A nanobody for a Shewanella helix-turn-helix protein

A lone histidine sits on a helix of the target, an HTH cro/C1-type domain-containing protein from Shewanella, amid acidic side chains, nonpolar patches and a loop with two consecutive glycines.

Target sequence: MSNDVLKNIESLESQLLDSLKQLNEVKSELNRSLYKAKYQSLYEISNTAELGKLLSEFRAKERIEVSDIALHSDASRGTITRVLDDPKGTSIATVISVVEALGGKLCIVK

Starting nanobody sequence: DVQLQASGGGSVQAGGSLRLSCVASQNIDEFNWVGWYRQVPGSQRERVALIWKKKITYAGSVEGRFTISRDNAKNSIYLQMNNLKPEDSAVYYCRALDGYSYWGQGTQVTVSS

Structure prediction before any mutation:
């Protein structure tokens, strides 16, 4: 009887320790996500020229070469230069690729 | 917070080789561009090599001599540097980009002629 009770207690203790470990891992992941959201900048874009200006500023700040963006986007350097000026008339797929190459993400907020 | 730990620098004679390593504190698949920059005192950091999925880009001055690679299982990014030249002497920094730019501490590479 006492031997079986001890084994049951040890099993429960092990389960509790595993659950606490999992909880701490989840709390740590949540804190990292909240930290990223708190310190990531959101930019409201009203037109394509504003997007072009913002992307140019990102490129200068992040020191990503036009040729690197072109490689990522499977587009010409001339196309990338036009996007960084004003993406008006450029396919949305290319614009998204440029945003991604500069470390950004396009978001829709409802 | 993301941490990047760079290592593998050192002193080597011209023509030699070094391999830099960078270990990330989280899965490197969560980043877009990852790779290496270098800085000589008094200058801005310059791109050396970047990798995103299967796309790889190099600075012209290192192409054919340096090879970037990654090991997702070890959360690691590598820079194999062959045929080193004195002008490759710099502090090498690893970088990861995911909405923010994260930098490792530098590792010094010194190439003597």
């Amino acid at each position: 009887m006492s031997n079986d009770v001890l084994k049951n207690i040890e099993s429960l203790e092990s389960q509790l320790l595993d659950s606490l470990k999992q909880l701490n891992e989840v709390k740590s992941e949540l804190n990292r996500s909240l930290y990223k959201a708190k310190y990531q900048s959101l930019y409201e874009i009203s037109n394509t020229a504003e997007l072009g200006k913002l992307l140019s500023e990102f490129r200068a700040k992040e020191r990503i070469e036009v040729s690197d963006i072109a490689l990522h986007s499977d587009a010409s350097r001339g196309t990338i230069t036009r996007v960084l000026d004003d993406p008006k008339g450029t396919s949305i797929a290319t614009v998204i690729s440029v945003v991604e190459a500069l470390g950004g993400k396009l978001c829709i907020v409802k | 917070d993301v941490q990047l730990q760079a290592s593998g620098g050192g002193s080597v004679q011209a023509g030699g080789s070094l391999r830099l390593s960078c270990v990330a504190s989280q899965n490197i698949d969560e980043f877009n561009w990852v790779g290496w920059y270098r800085q000589v005192p008094g200058s801005q950091r310059e791109r050396v090599a970047l990798i995103w999925k299967k796309k790889i880009t190099y600075a012209g001055s290192v192409e054919g001599r340096f090879t970037i690679s990654r090991d997702n299982a070890k959360n690691s990014i590598y820079l194999q540097m062959n045929n080193l030249k004195p002008e490759d002497s710099a502090v090498y920094y690893c970088r990861a980009l995911d909405g923010y730019s994260y930098w490792g501490q530098g590792t010094q590479v010194t190439v003597s002629s």

All structures here are computed models, and the outcomes are predictions drawn from them rather than measurements. Numbering runs sequentially along each chain, without an antibody scheme. Every edit is in the binder, and the starting nanobody, which has no reliably modelled pose, is the first working design.

Problem: What follows from leucine in place of Trp33 in CDR1, with histidine in place of Leu97 and tyrosine in place of Asp98 in CDR3?

Solution: The edits are predicted to destabilize the complex and are dropped. They shrink an aromatic residue, make a nonpolar position more polar and remove a charge. Neither design docks convincingly, so contacts cannot explain the result.

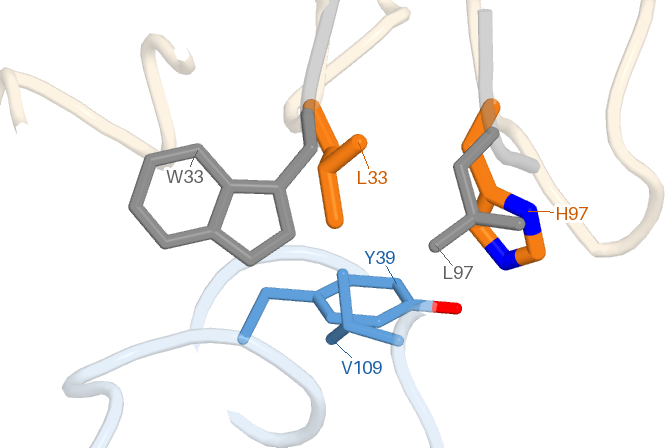
Leu33 and His97 near target Tyr39 and Val109, with the old binder laid onto the new pose, old side chains gray, new ones orange and target residues blue. The close-ups each come from a single predicted structure, whose polar contacts are dashed; the text follows the consensus of the predictions, so the two can differ.

Problem: What does lysine in place of Tyr100 do in CDR3?

Solution: It is predicted to stabilize the complex, and this variant becomes the working design. A defined pose emerges, although Lys100 only grazes target Gln40 and Glu62. A positive charge may suit this acidic surface, but such light contact leaves the cause uncertain.

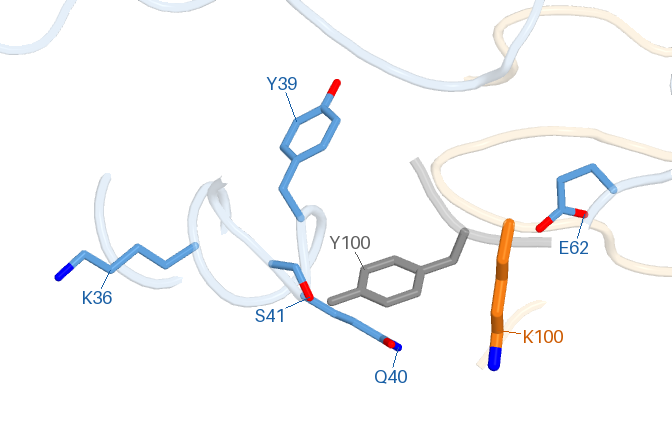
Lysine in place of Tyr100, near target Tyr39, Gln40 and Glu62.

Problem: How does isoleucine in place of Lys55 fare in CDR2?

Solution: Destabilization is predicted, so lysine stays. Lys55 lies against target Leu71, hydrogen-bonds to its backbone and forms a salt bridge with target Asp74. An isoleucine side chain can make neither polar interaction, which may be why the pose becomes uncertain.

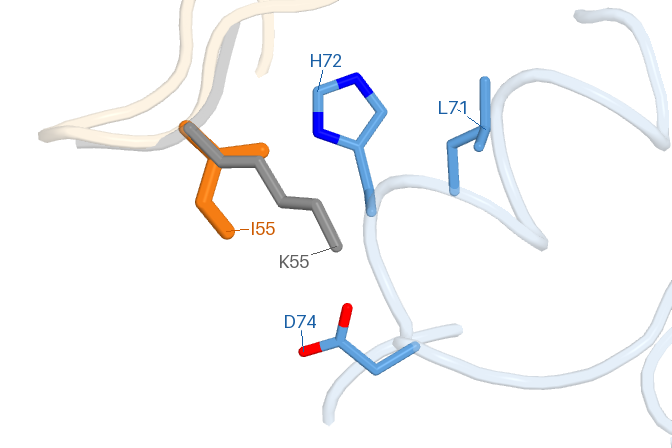
Isoleucine in place of Lys55, laid onto the earlier pose by target Leu71, His72 and Asp74.

Problem: What about valine in place of Leu97 in CDR3?

Solution: This edit is predicted to destabilize the complex and is discarded. Leu97 nestles against target Glu62, Leu102 and Gly103, while the variant has no dependable pose. Valine is also nonpolar, but probably too short to fill that space.

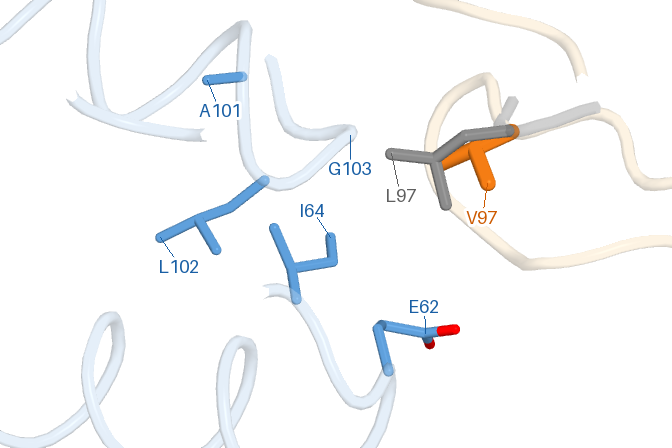
Valine in place of Leu97, beside target Glu62, Leu102 and Gly103.

Problem: What happens with glycine in place of Leu97?

Solution: The predicted destabilization is large, and leucine remains. No clear pose is found. Glycine removes the side chain that meets target Glu62, Leu102 and Gly103, and it may also loosen CDR3.

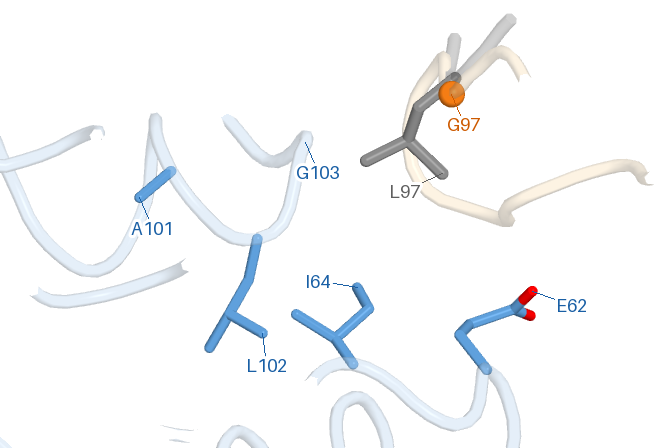
Glycine in place of Leu97, beside target Glu62, Ile64 and Leu102.

Problem: What comes of glutamate in place of Trp52 in CDR2, plus serine in place of Gly99 and lysine in place of Ser101 in CDR3?

Solution: Together they are predicted to destabilize the complex, and none is kept. In the working design, Trp52 rests on target His72 and Ser97, Gly99 shares a backbone hydrogen bond with target Gly103, and Ser101 hydrogen-bonds to target Glu62. The variant cannot be placed reliably, and any of the three edits could be responsible.

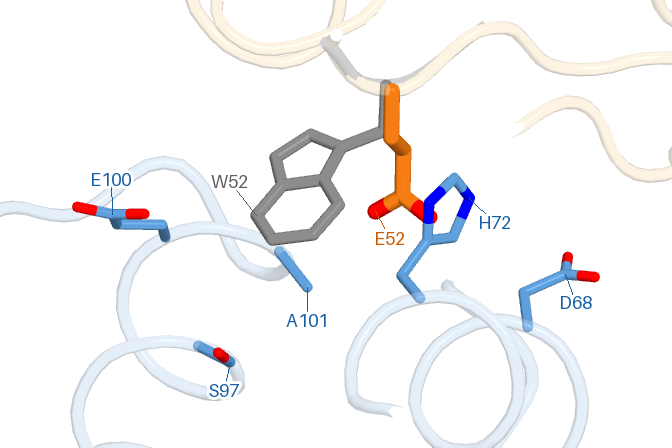
Glutamate in place of Trp52, laid onto the earlier pose near target Asp68, His72 and Ser97.

Problem: How does CDR2 respond to aspartate in place of Lys54 and glycine in place of Thr57?

Solution: Predicted stability is about unchanged, so the working design stands. Position 54 has no lasting contact either way. Thr57 leans on target Leu71, whereas glycine only brushes it and target Asp68. The pose shifts: binder Lys53 loses its salt bridge to target Glu100, while binder Lys55 gains a hydrogen bond to the target's His72 backbone. These and other exchanges may cancel out.

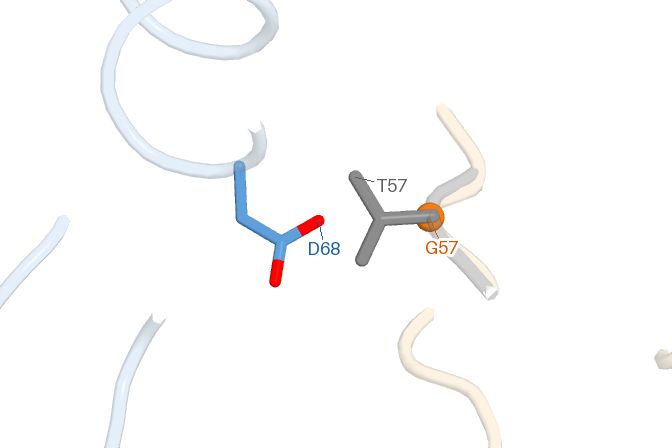
Glycine in place of Thr57 near target Asp68, with the old binder laid onto the new pose.

Problem: What is the effect of phenylalanine in place of Trp33 and arginine in place of Lys55?

Solution: The pair is predicted to destabilize the complex and is set aside. Trp33 contacts target Ile64 and Ala101 and hydrogen-bonds to the latter's backbone, while Lys55 engages target Leu71 and Asp74. The variant's pose is unresolved. Phenylalanine lacks tryptophan's ring NH, and arginine carries its charge on a bulkier group, so either could contribute.

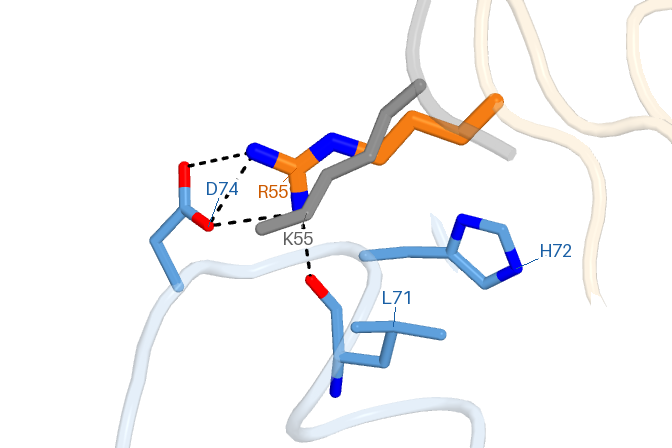
Arginine in place of Lys55, near target Leu71, His72 and Asp74.

Problem: How does tyrosine in place of Leu50 fare in CDR2?

Solution: It is predicted to destabilize the complex greatly, so leucine stays. Leu50 sits against target Asp68, and the variant has no trustworthy pose. The larger, rigid ring probably crowds the interface.

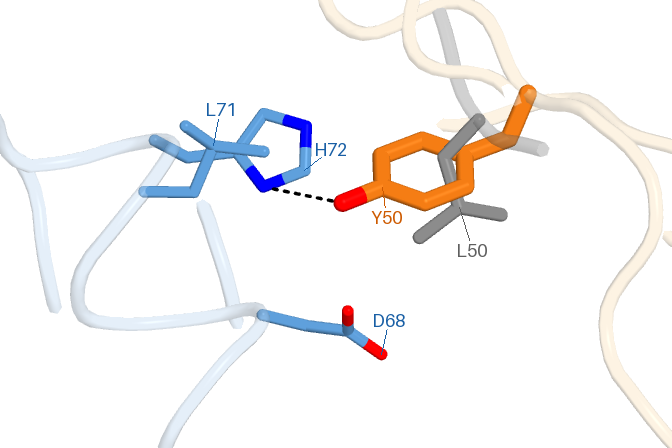
Tyrosine in place of Leu50, near target Asp68, Leu71 and His72.

Problem: What about one edit per CDR: alanine in place of Asn32, glutamine in place of Ile51 and asparagine in place of Lys100?

Solution: The prediction is essentially neutral, and the edits are not adopted. Ala32 still meets target Gly103 but loses asparagine's hydrogen bond to the target's Glu100 backbone. Positions 51 and 100 make marginal contact at most. Binder Trp33 also loses its packing against target Ala101, and binder Lys53 its salt bridge. The contacts do not explain why these losses cost so little.

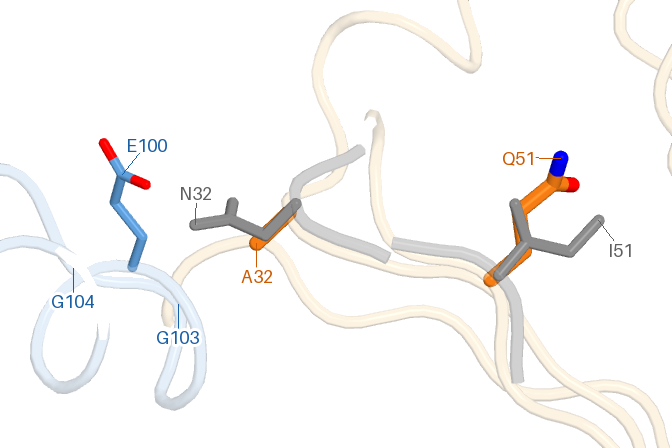
Alanine in place of Asn32 and glutamine in place of Ile51, with target Glu100, Gly103 and Gly104.

Problem: What does arginine in place of Asp98 do in CDR3?

Solution: The charge reversal is predicted to stabilize the complex and joins the working design. A salt bridge with target Lys38 gives way to packing against target Tyr39. Arginine's flat, charged tip often suits aromatic rings, and a positive residue may better match the largely acidic site.

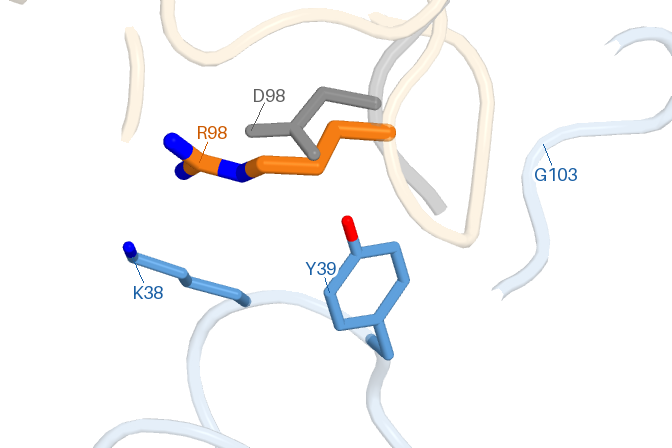
Arginine in place of Asp98, near target Lys38 and Tyr39.

Problem: What results from glutamate in place of Asp29 in CDR1, with leucine in place of Trp52 and proline in place of Thr57 in CDR2?

Solution: A large stabilization is predicted, and all three carry forward. Trp52 touches target Asp68, His72 and Ala101, whereas Leu52 settles on target Leu71 and His72. Proline keeps threonine's contact with target Leu71, and position 29 stays out of steady contact. Among other shifts, binder Lys53 gains contact with target His72 and binder Lys55 loses its hydrogen bond to the target backbone. A snugger, stiffer CDR2 is a plausible cause, though no single edit can be credited.

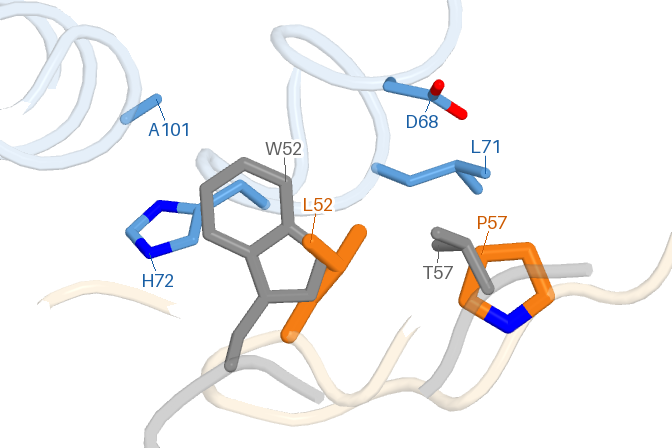
Leucine in place of Trp52 and proline in place of Thr57, by target Asp68, Leu71 and His72.

Problem: How do serine in place of Glu30 in CDR1 and proline in place of Lys100 fare?

Solution: They are predicted to stabilize the complex, and both enter the working design. Pro100 presses against target Gln40, where lysine only skims target Glu62. Ser30 gives up a faint contact with target Lys38. Proline may steady CDR3, or shedding an acid may help. The gain comes despite binder Lys55 losing its salt bridge and binder Arg98 leaving target Tyr39.

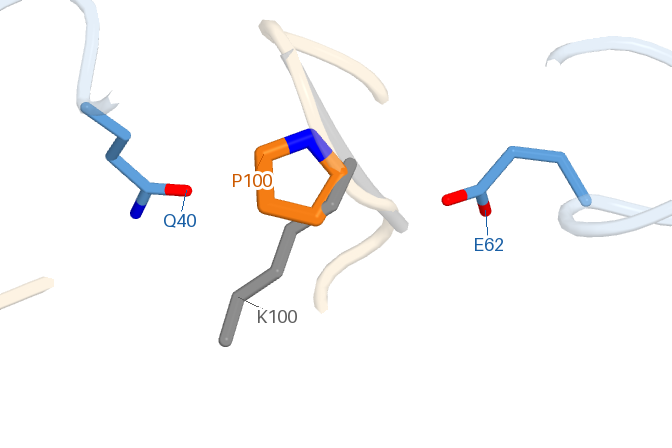
Proline in place of Lys100, near target Gln40 and Glu62.

Problem: What happens with glutamine in place of Trp33?

Solution: The edit is predicted to destabilize the complex sharply and is rejected. Glutamine keeps the hydrogen bond to the target's Ala101 backbone but loses the packing against that residue and target Ile64. Binder Arg95 also loses its salt bridge to target Glu62, though Lys55 regains its own. Tryptophan's broad ring appears to supply what the hydrogen bond alone cannot.

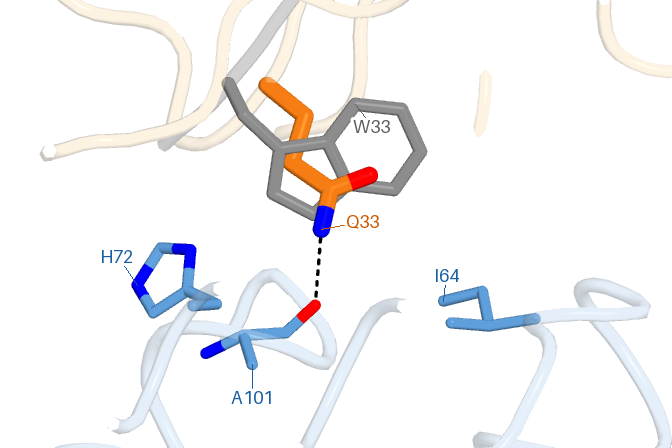
Glutamine in place of Trp33, near target Ile64, His72 and Ala101.

Problem: How does CDR3 respond to valine in place of Gly99 and glutamine in place of Pro100?

Solution: A less stable complex is predicted, so the working design is unchanged. Val99 preserves the backbone hydrogen bond with target Gly103, but Gln100 loses proline's contact with target Gln40 and scarcely reaches target Glu62. Lost packing or altered loop geometry could be the cause.

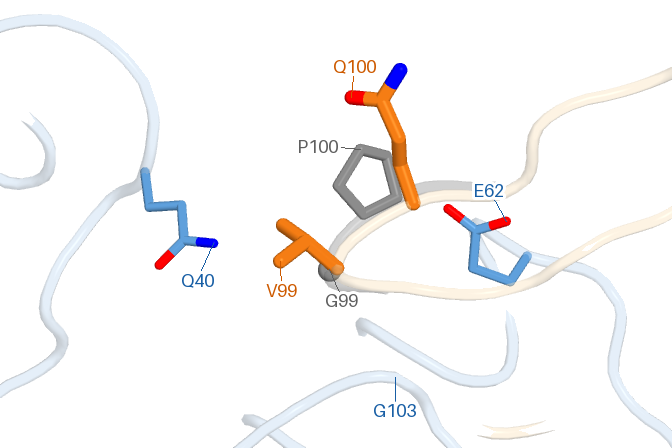
Valine in place of Gly99 and glutamine in place of Pro100, near target Gln40, Glu62 and Gly103.

Problem: What follows from tyrosine in place of Asn32 in CDR1, with tryptophan in place of Leu97 and serine in place of Tyr102 in CDR3?

Solution: The set is predicted to destabilize the complex severely and is dropped. Tyr32 loses asparagine's hydrogen bonds to the target backbone at Glu100 and Gly104, and Ser102 loses a slight touch on target Gln40. Trp97 reaches target Ile64 and bonds to the target's Ala101 backbone, while binder Trp33 loses that bond and binder Gly99 loses its bond to target Gly103. The added bulk may displace neighboring residues, but the individual effects are unknown.

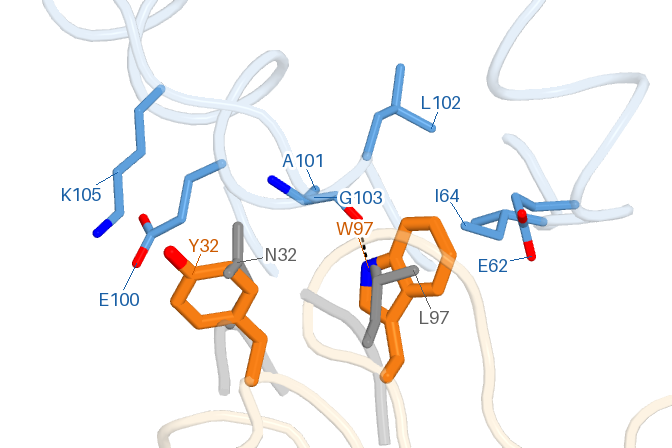
Tryptophan in place of Leu97 and tyrosine in place of Asn32, near target Ile64, Glu100, Ala101 and Gly103.

The best design overall carries Glu29, Ser30, Leu52, Pro57, Arg98 and Pro100. Its interface is confidently modelled, and its complex is predicted to be far more stable than the starting one.

Final sequence: DVQLQASGGGSVQAGGSLRLSCVASQNIESFNWVGWYRQVPGSQRERVALILKKKIPYAGSVEGRFTISRDNAKNSIYLQMNNLKPEDSAVYYCRALRGPSYWGQGTQVTVSS

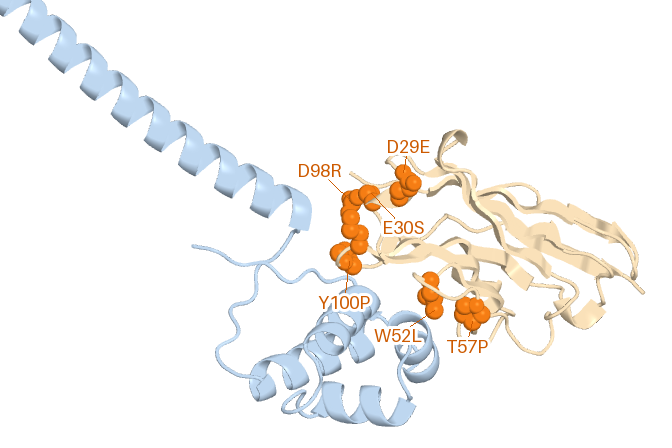
The final complex, with the target pale blue, the binder pale orange and side chains that differ from the start as orange spheres.

Against this target, the predictions favor nonpolar side chains of closely matched size: tryptophan at binder position 33 against target Ile64 and Ala101, leucine at 97 against target Leu102 and Gly103, and leucine at 50 beside target Asp68. Binder Leu52 and Pro57, favored as part of a group, cover the target helix around Leu71 and His72, while binder Pro100 meets target Gln40.

The favored polar contacts pair binder Arg47, Lys53 and Arg95 with target Asp68, Glu100 and Glu62, respectively. Lysine at 55 and arginine at 98 add further positive charge. The binder's compact Asn32 and Gly99 hydrogen-bond to the target backbone around the glycine loop, and its Ser101 bonds to target Glu62. The predictions argue against shrinking positions 33 or 97, placing tyrosine at 50 or isoleucine at 55, and introducing large rings at 32 and 97 together.